User: The target is a NIPSNAP family protein from an Acidimicrobiaceae bacterium.

Target sequence: MMTTQLRRYDIADKAGLDRLVAWFPKLIPVREKYGFSVDWAFADYEHLQFIWSVSHDGDFDAAMVEYDPSPERAEAFAGFDNPITGMKVGFVDRVV

Starting minibinder: MSEEERELAEKSAGIRGTVEDWLSKPFGTKYQFRFVRRKLRLYLEAGLLTREEYRRYLREARERHREYEERARRRR

Folding the sequences together gives this model.
Amino acid sequence: MMTTQLRRYDIADKAGLDRLVAWFPKLIPVREKYGFSVDWAFADYEHLQFIWSVSHDGDFDAAMVEYDPSPERAEAFAGFDNPITGMKVGFVDRVV
Amino acid sequence: MSEEERELAEKSAGIRGTVEDWLSKPFGTKYQFRFVRRKLRLYLEAGLLTREEYRRYLREARERHREYEERARRRR
Repeated sequence: MMTTQLRRYDIADKAGLDRLVAWFPKLIPVREKYGFSVDWAFADYEHLQFIWSVSHDGDFDAAMVEYDPSPERAEAFAGFDNPITGMKVGFVDRVV
Repeated sequence: MSEEERELAEKSAGIRGTVEDWLSKPFGTKYQFRFVRRKLRLYLEAGLLTREEYRRYLREARERHREYEERARRRR
């Protein structure tokens, strides 16, 4: 069963969104190592938001518990000046 | 110390780092609070937080959510 999580981030400013966009590809292989698929990711410069979807074909929570504390995740975020000022994250149902 | 014990200790330290990072940011919408609350429960069930740590982080998350809602009302 594919479980999908939609992640919506508010971003501090354009420069912050630029940094996130440049950094984000570094996160993709780390997510994949822990069994996640990054389905898509969009930068909305008009509203200063970053919106992306991540899925797992199995126990999403178990994978998350392994990923969240992982050294690979910590390394990916090391030195990253994180511009996120708010988050809305939740599980969603795929329509198409 | 066994390899399993070392791995658990490392994961627990990683979890504390991650939770503290979340709590250090502008925090407090109902969506952020629900997200963090759900994570804390999963970490407790996985043995990555002690019950004392779980209660402390949950209390901190509730306080930040309450503070956020109070500030939002005052801005109106």

All structures and binding effects here are computed, not measured.

The first variant is Phe35Val. In the binder's second helix, Phe35 rests on target Met87 and Val89. What happens?

Expert: Predicted affinity is about unchanged, so the parent sequence stays. Valine reaches target Val89 but not Met87, suggesting that the full ring is dispensable.

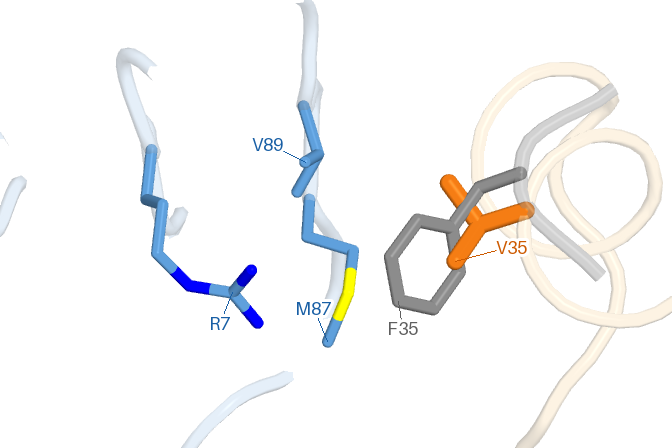
Phe35Val near target Arg7, Met87 and Val89, with the old side chain gray, the new one orange and target residues blue. The close-ups each come from a single predicted structure, whose polar contacts are dashed; the discussion ignores those that don't recur across predictions.

User: In the first helix, Lys11 forms a salt bridge with target Glu66, and Ile15 lies against target Pro69. What about Lys11Ile with Ile15Ala?

Expert: The calculation strongly disfavors the pair, and it is dropped. No reliable binding pose emerges. Losing the charge pair, shrinking the nonpolar cover over the proline, or both could be responsible.

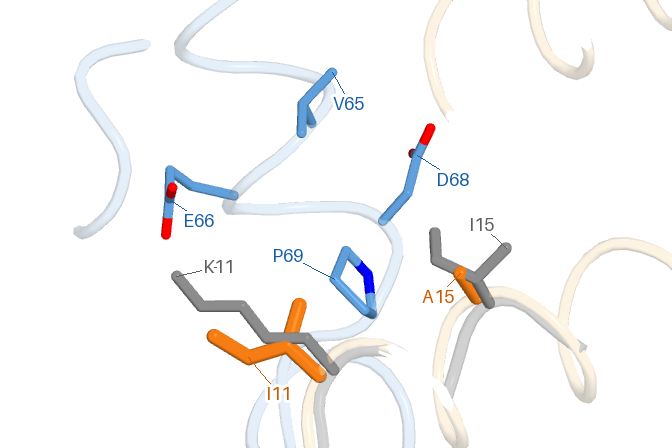
Lys11Ile and Ile15Ala overlaid on the parent's pose, with target Val65, Glu66, Asp68 and Pro69.

User: Next are Lys39Met and Tyr43Ser, in the second helix. Lys39 touches target Met64 and pairs with target Asp68, while Tyr43 leans on that aspartate and hydrogen-bonds to it.

Expert: The modelled interaction gets much weaker, so neither is kept. Methionine still meets target Met64 but has no charge, and serine makes no lasting contact. Stripping these partners from the Asp68 carboxylate is the likely cost.

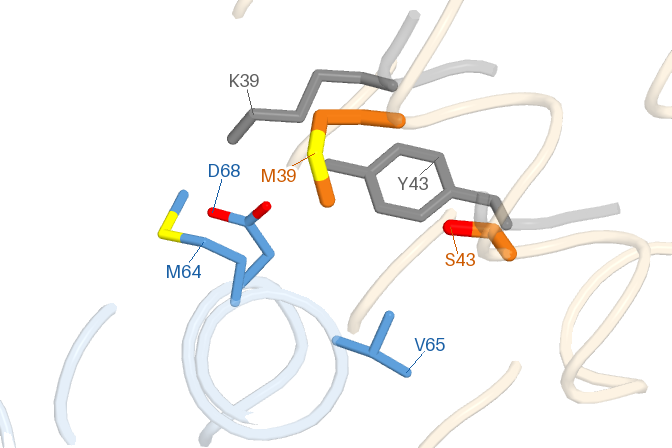
Lys39Met and Tyr43Ser with target Met64, Val65 and Asp68.

User: How does Thr18Met fare? This first-helix threonine hydrogen-bonds to target Arg73 and the backbone of target Asp68.

Expert: Predicted affinity rises, and this becomes the parent sequence. Methionine gives up the hydrogen bonds and lies against the same residues. A longer, uncharged side chain probably fits their surface better.

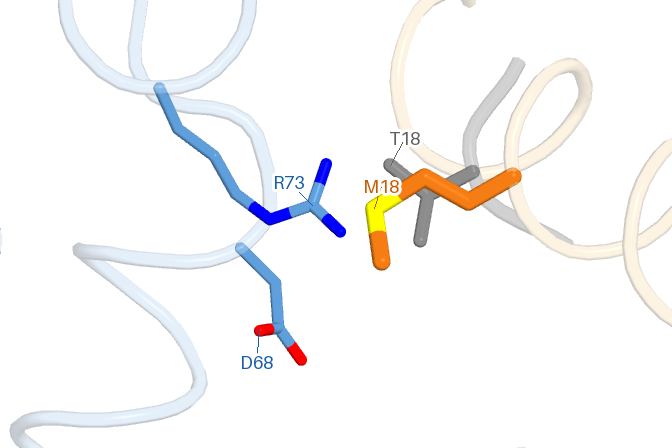
Thr18Met with target Asp68 and Arg73.

User: And Gly17Ala, next door, where glycine has no stable target contact?

Expert: The calculation barely distinguishes it from the parent, which stays. Alanine also remains clear of the target, and its usual advantage in helices brings no evident gain.

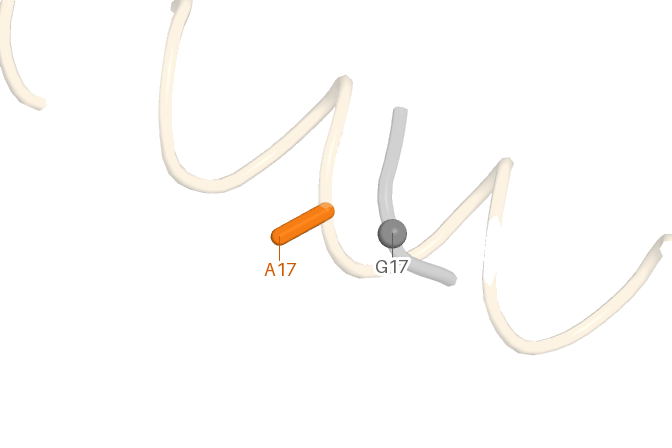
Gly17Ala, with no target residue close enough to draw.

User: Now take Tyr31His with Tyr43Ser. In the second helix, Tyr31 rests on target Lys88, and Tyr43 hydrogen-bonds to target Asp68.

Expert: This is predicted to destabilize the complex greatly and is discarded. Histidine still touches target Lys88, whereas serine again loses Asp68. Tyr43Ser is a suspect because both variants containing it fall sharply, but it is never tested alone.

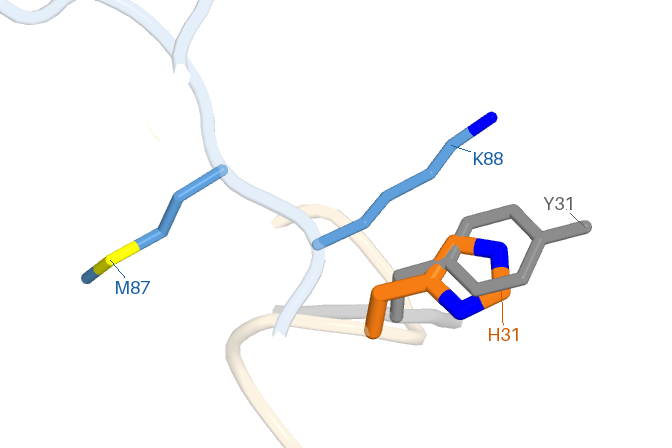
Tyr31His with target Met87 and Lys88.

User: What does Met18Gln do? The methionine lies against target Asp68 and Arg73.

Expert: Predicted affinity holds about level, and Met18 stays. Glutamine loses target Arg73 but touches Asp68 and hydrogen-bonds to its backbone. Elsewhere, binder Phe27 meets target Thr85 and Gly86. A long neutral side chain seems to serve here, polar or not.

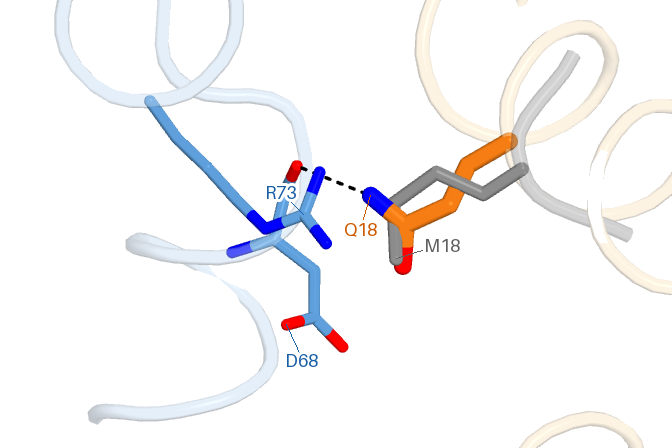
Met18Gln with target Asp68 and Arg73.

User: Consider Phe35Leu with Arg38Leu. Phe35 covers target Met87 and Val89, and Arg38, a turn along, forms a salt bridge with target Asp61 and lies on target Phe91.

Expert: The pair is far inferior by the score and is set aside. Leu35 retains only target Val89, and Leu38 loses the salt bridge and merely grazes target Phe91, although binder Thr29 gains a hydrogen bond to the target's Met87 backbone. Since valine is tolerated at 35, the arginine is probably the larger loss.

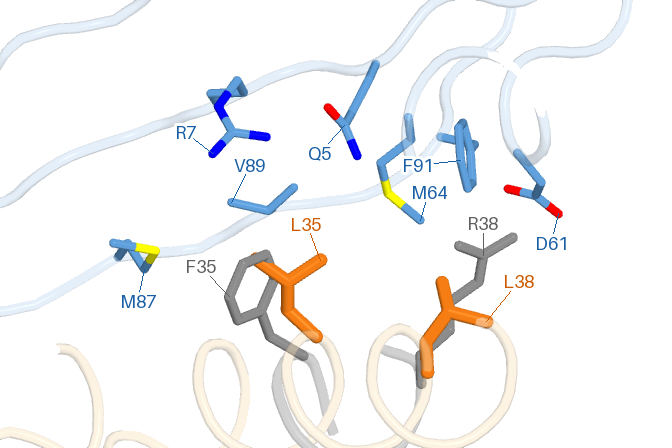
Phe35Leu and Arg38Leu near target Asp61, Met87, Val89 and Phe91.

User: What about Met18Glu, again replacing the methionine against target Asp68 and Arg73?

Expert: Predicted affinity falls steeply, so Met18 remains. The variant has no dependable pose. Because the similarly shaped glutamine is tolerated, charge is the likely problem: repulsion from target Asp68 may outweigh any attraction to Arg73.

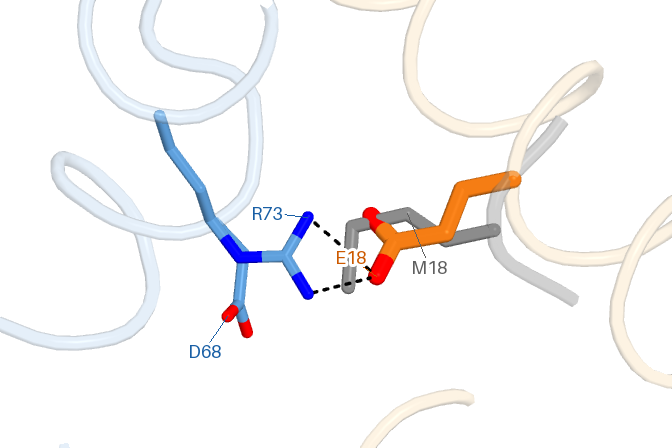
Met18Glu with target Asp68 and Arg73.

User: Next come Glu10Arg and Ile15Val in the first helix. Glu10 has no lasting target contact, and Ile15 sits on target Pro69.

Expert: The calculation favors this variant, and both mutations enter the parent sequence. Valine keeps the proline contact, and arginine makes no consistent contact. Swapping negative for positive charge may suit this acidic part of the target, or valine may fit better, but their effects cannot be separated.

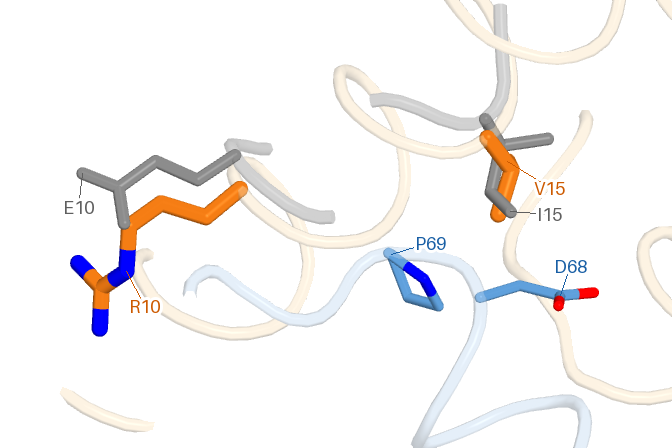
Glu10Arg and Ile15Val with target Asp68 and Pro69.

User: And Arg37Lys with His65Glu? These binder residues, in the second and third helices, have no stable hold on the target.

Expert: Together they are predicted to stabilize the complex, and both are carried forward. Neither new side chain engages the target. However, binder Thr29, in a loop, now touches target Gly86 and hydrogen-bonds to the Met87 backbone, and binder Gln32 also reaches Gly86. The binder may settle slightly differently, though the contacts don't show how either mutation would cause that.

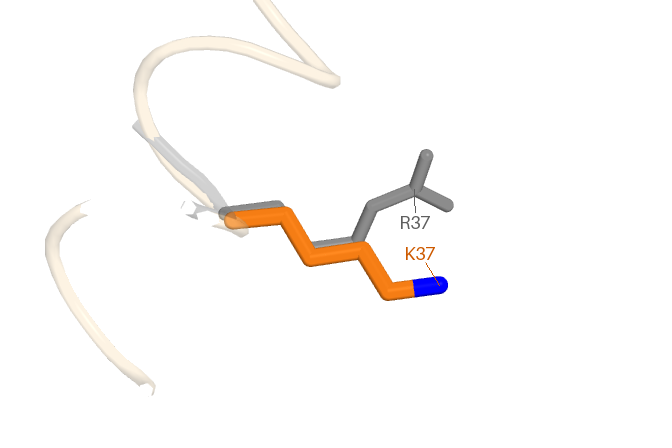
Arg37Lys, with no target residue close enough to draw.

User: Leu42, in the second helix, rests against target Asp61. How does Leu42Phe compare?

Expert: The modelled interaction gets weaker, and leucine stays. The ring touches target Met64 as well as Asp61, so more contact is not automatically better. Its bulk may disturb the fit around the nearby salt bridge.

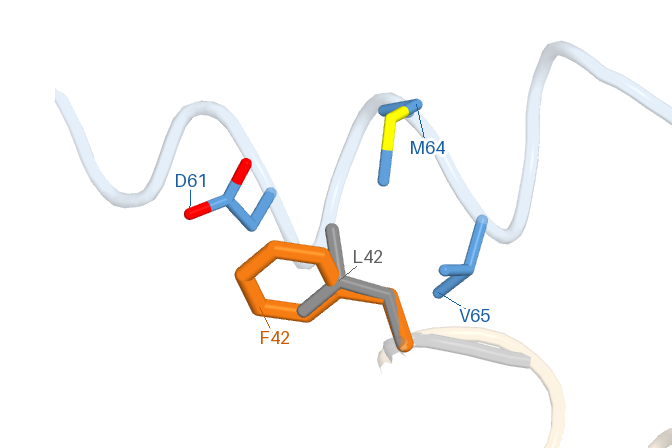
Leu42Phe with target Asp61, Met64 and Val65.

User: What about Gly14Asn? This first-helix glycine only brushes target Pro69.

Expert: It is about even by the score and is not adopted. Asparagine lies against target Pro69 and hydrogen-bonds to its backbone, while binder Lys25 bonds to the backbone of target Asn82. These bonds may only replace ones otherwise made with water.

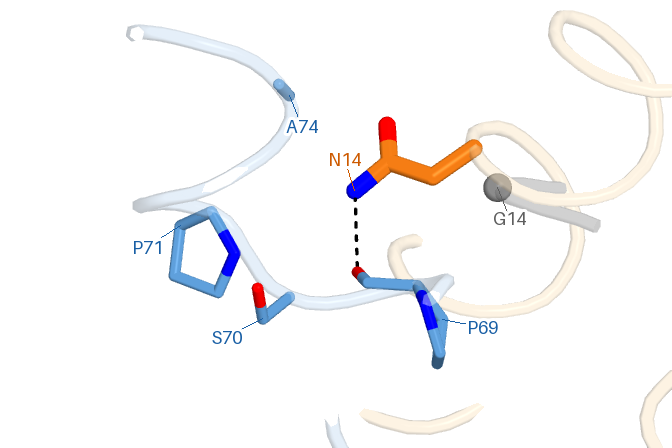
Gly14Asn with target Pro69, Ser70, Pro71 and Ala74.

User: Then there is Leu42Tyr, at the leucine touching target Asp61.

Expert: Predicted affinity falls, leaving the parent in place. Tyrosine hydrogen-bonds to target Asp61 and contacts Met64, and binder Ala46 reaches target Val65. As with phenylalanine, an aromatic ring seems a poorer fit than leucine despite the added contacts.

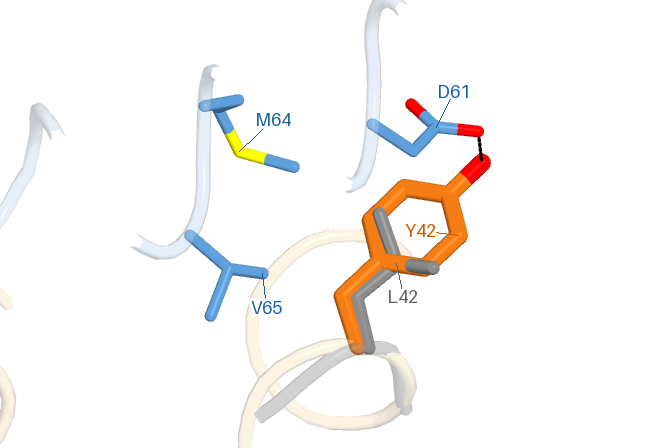
Leu42Tyr with target Asp61, Met64 and Val65.

User: How about Phe35Leu with Arg38His? Phe35 touches target Met87 and Val89, and Arg38 engages target Asp61 and Phe91.

Expert: The calculation disfavors the pair, so it is not kept. Leucine again holds only target Val89. Histidine hydrogen-bonds to target Asp61 but misses Phe91, and is probably an incomplete substitute for the long, charged arginine.

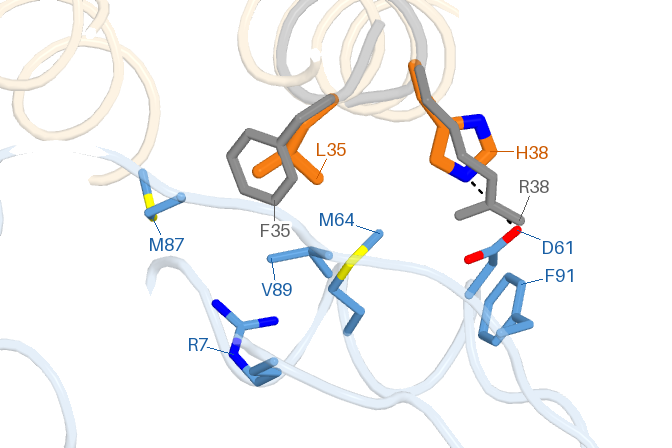
Phe35Leu and Arg38His near target Asp61, Met87, Val89 and Phe91.

User: Now Val15Trp with Arg38Asn. Val15 sits on target Pro69, and Arg38 spans target Asp61 and Phe91.

Expert: This variant is far inferior by the score and is dropped. Tryptophan spreads over target Val65, Asp68 and Pro69, while asparagine has no lasting contact. The lost arginine contacts probably matter, though crowding by tryptophan could contribute.

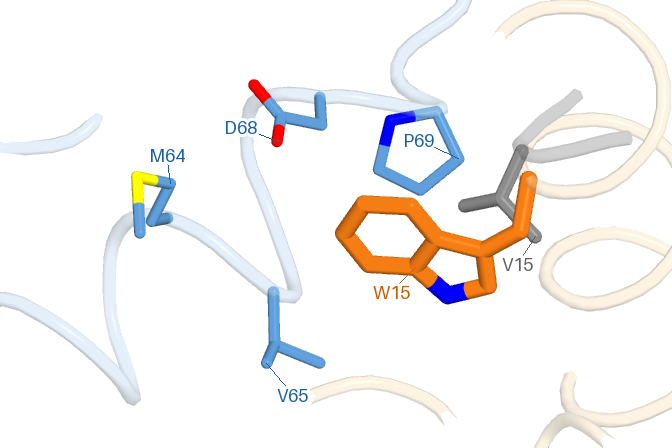
Val15Trp with target Met64, Val65, Asp68 and Pro69.

User: What of Phe35Tyr with Arg38Trp? Again, Phe35 starts on target Met87 and Val89, and Arg38 on target Asp61 and Phe91.

Expert: The modelled interaction is about as strong as before, and the parent stays. Tyrosine keeps the old contacts and adds a hydrogen bond to target Arg7. Tryptophan lies against target Phe60, Met64 and Phe91, and binder Ala46 meets target Val65. The broad nonpolar contact, perhaps helped by tyrosine, may offset the missing salt bridge.

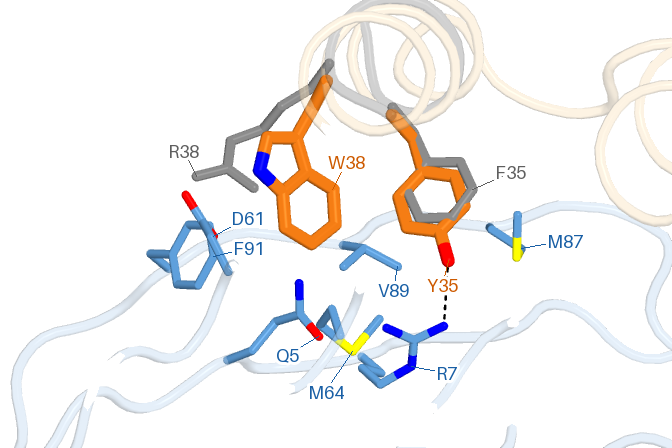
Phe35Tyr and Arg38Trp near target Arg7, Asp61, Met64, Met87, Val89 and Phe91.

User: And Phe33Gly, at a second-helix position with no stable target contact?

Expert: Predicted affinity hardly moves, and Phe33 is retained. Glycine makes no contact either, so this side chain appears to contribute little to the interface.

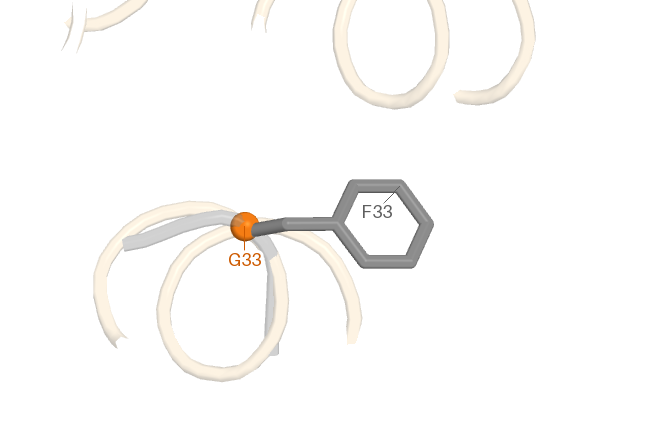
Phe33Gly, with no target residue close enough to draw.

User: Which design is best overall?

Expert: The one carrying Glu10Arg, Ile15Val, Thr18Met, Arg37Lys and His65Glu. It is far superior to the start by the score, and its interface is predicted with confidence.

Final sequence: MSEEERELARKSAGVRGMVEDWLSKPFGTKYQFRFVKRKLRLYLEAGLLTREEYRRYLREAREREREYEERARRRR

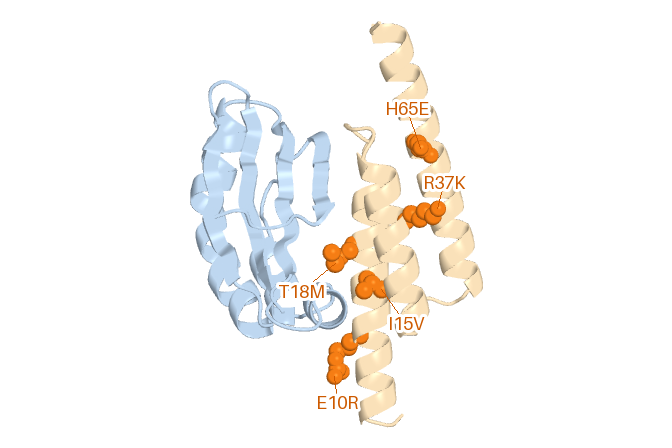
The final complex, with the target pale blue, the binder pale orange and side chains that differ from the start as orange spheres.

User: What does this target want from a binder?

Expert: The predictions favor positive and hydrogen-bonding partners for its acidic helical surface: binder Lys11 for target Glu66, Arg38 for target Asp61, and Lys39 and Tyr43 for target Asp68. That evidence comes from paired mutations, so individual contributions are uncertain. They also favor a compact nonpolar residue such as valine at binder position 15, over target Pro69, a long neutral methionine or glutamine at 18, and leucine at 42.

Along the target's strand, binder Thr29, Tyr31, Gln32 and Phe35 cover Gly86 through Val89, with Thr29 and Gln32 hydrogen-bonding to the Met87 backbone. Position 35 tolerates the smaller valine. Position 38 seems to need a large side chain that lies well against target Phe91, either arginine or, alongside Tyr35, tryptophan.

The calculations argue against glutamate at 18, aromatic rings at 42, shorter replacements at 38, and combinations that remove partners of target Glu66 or Asp68.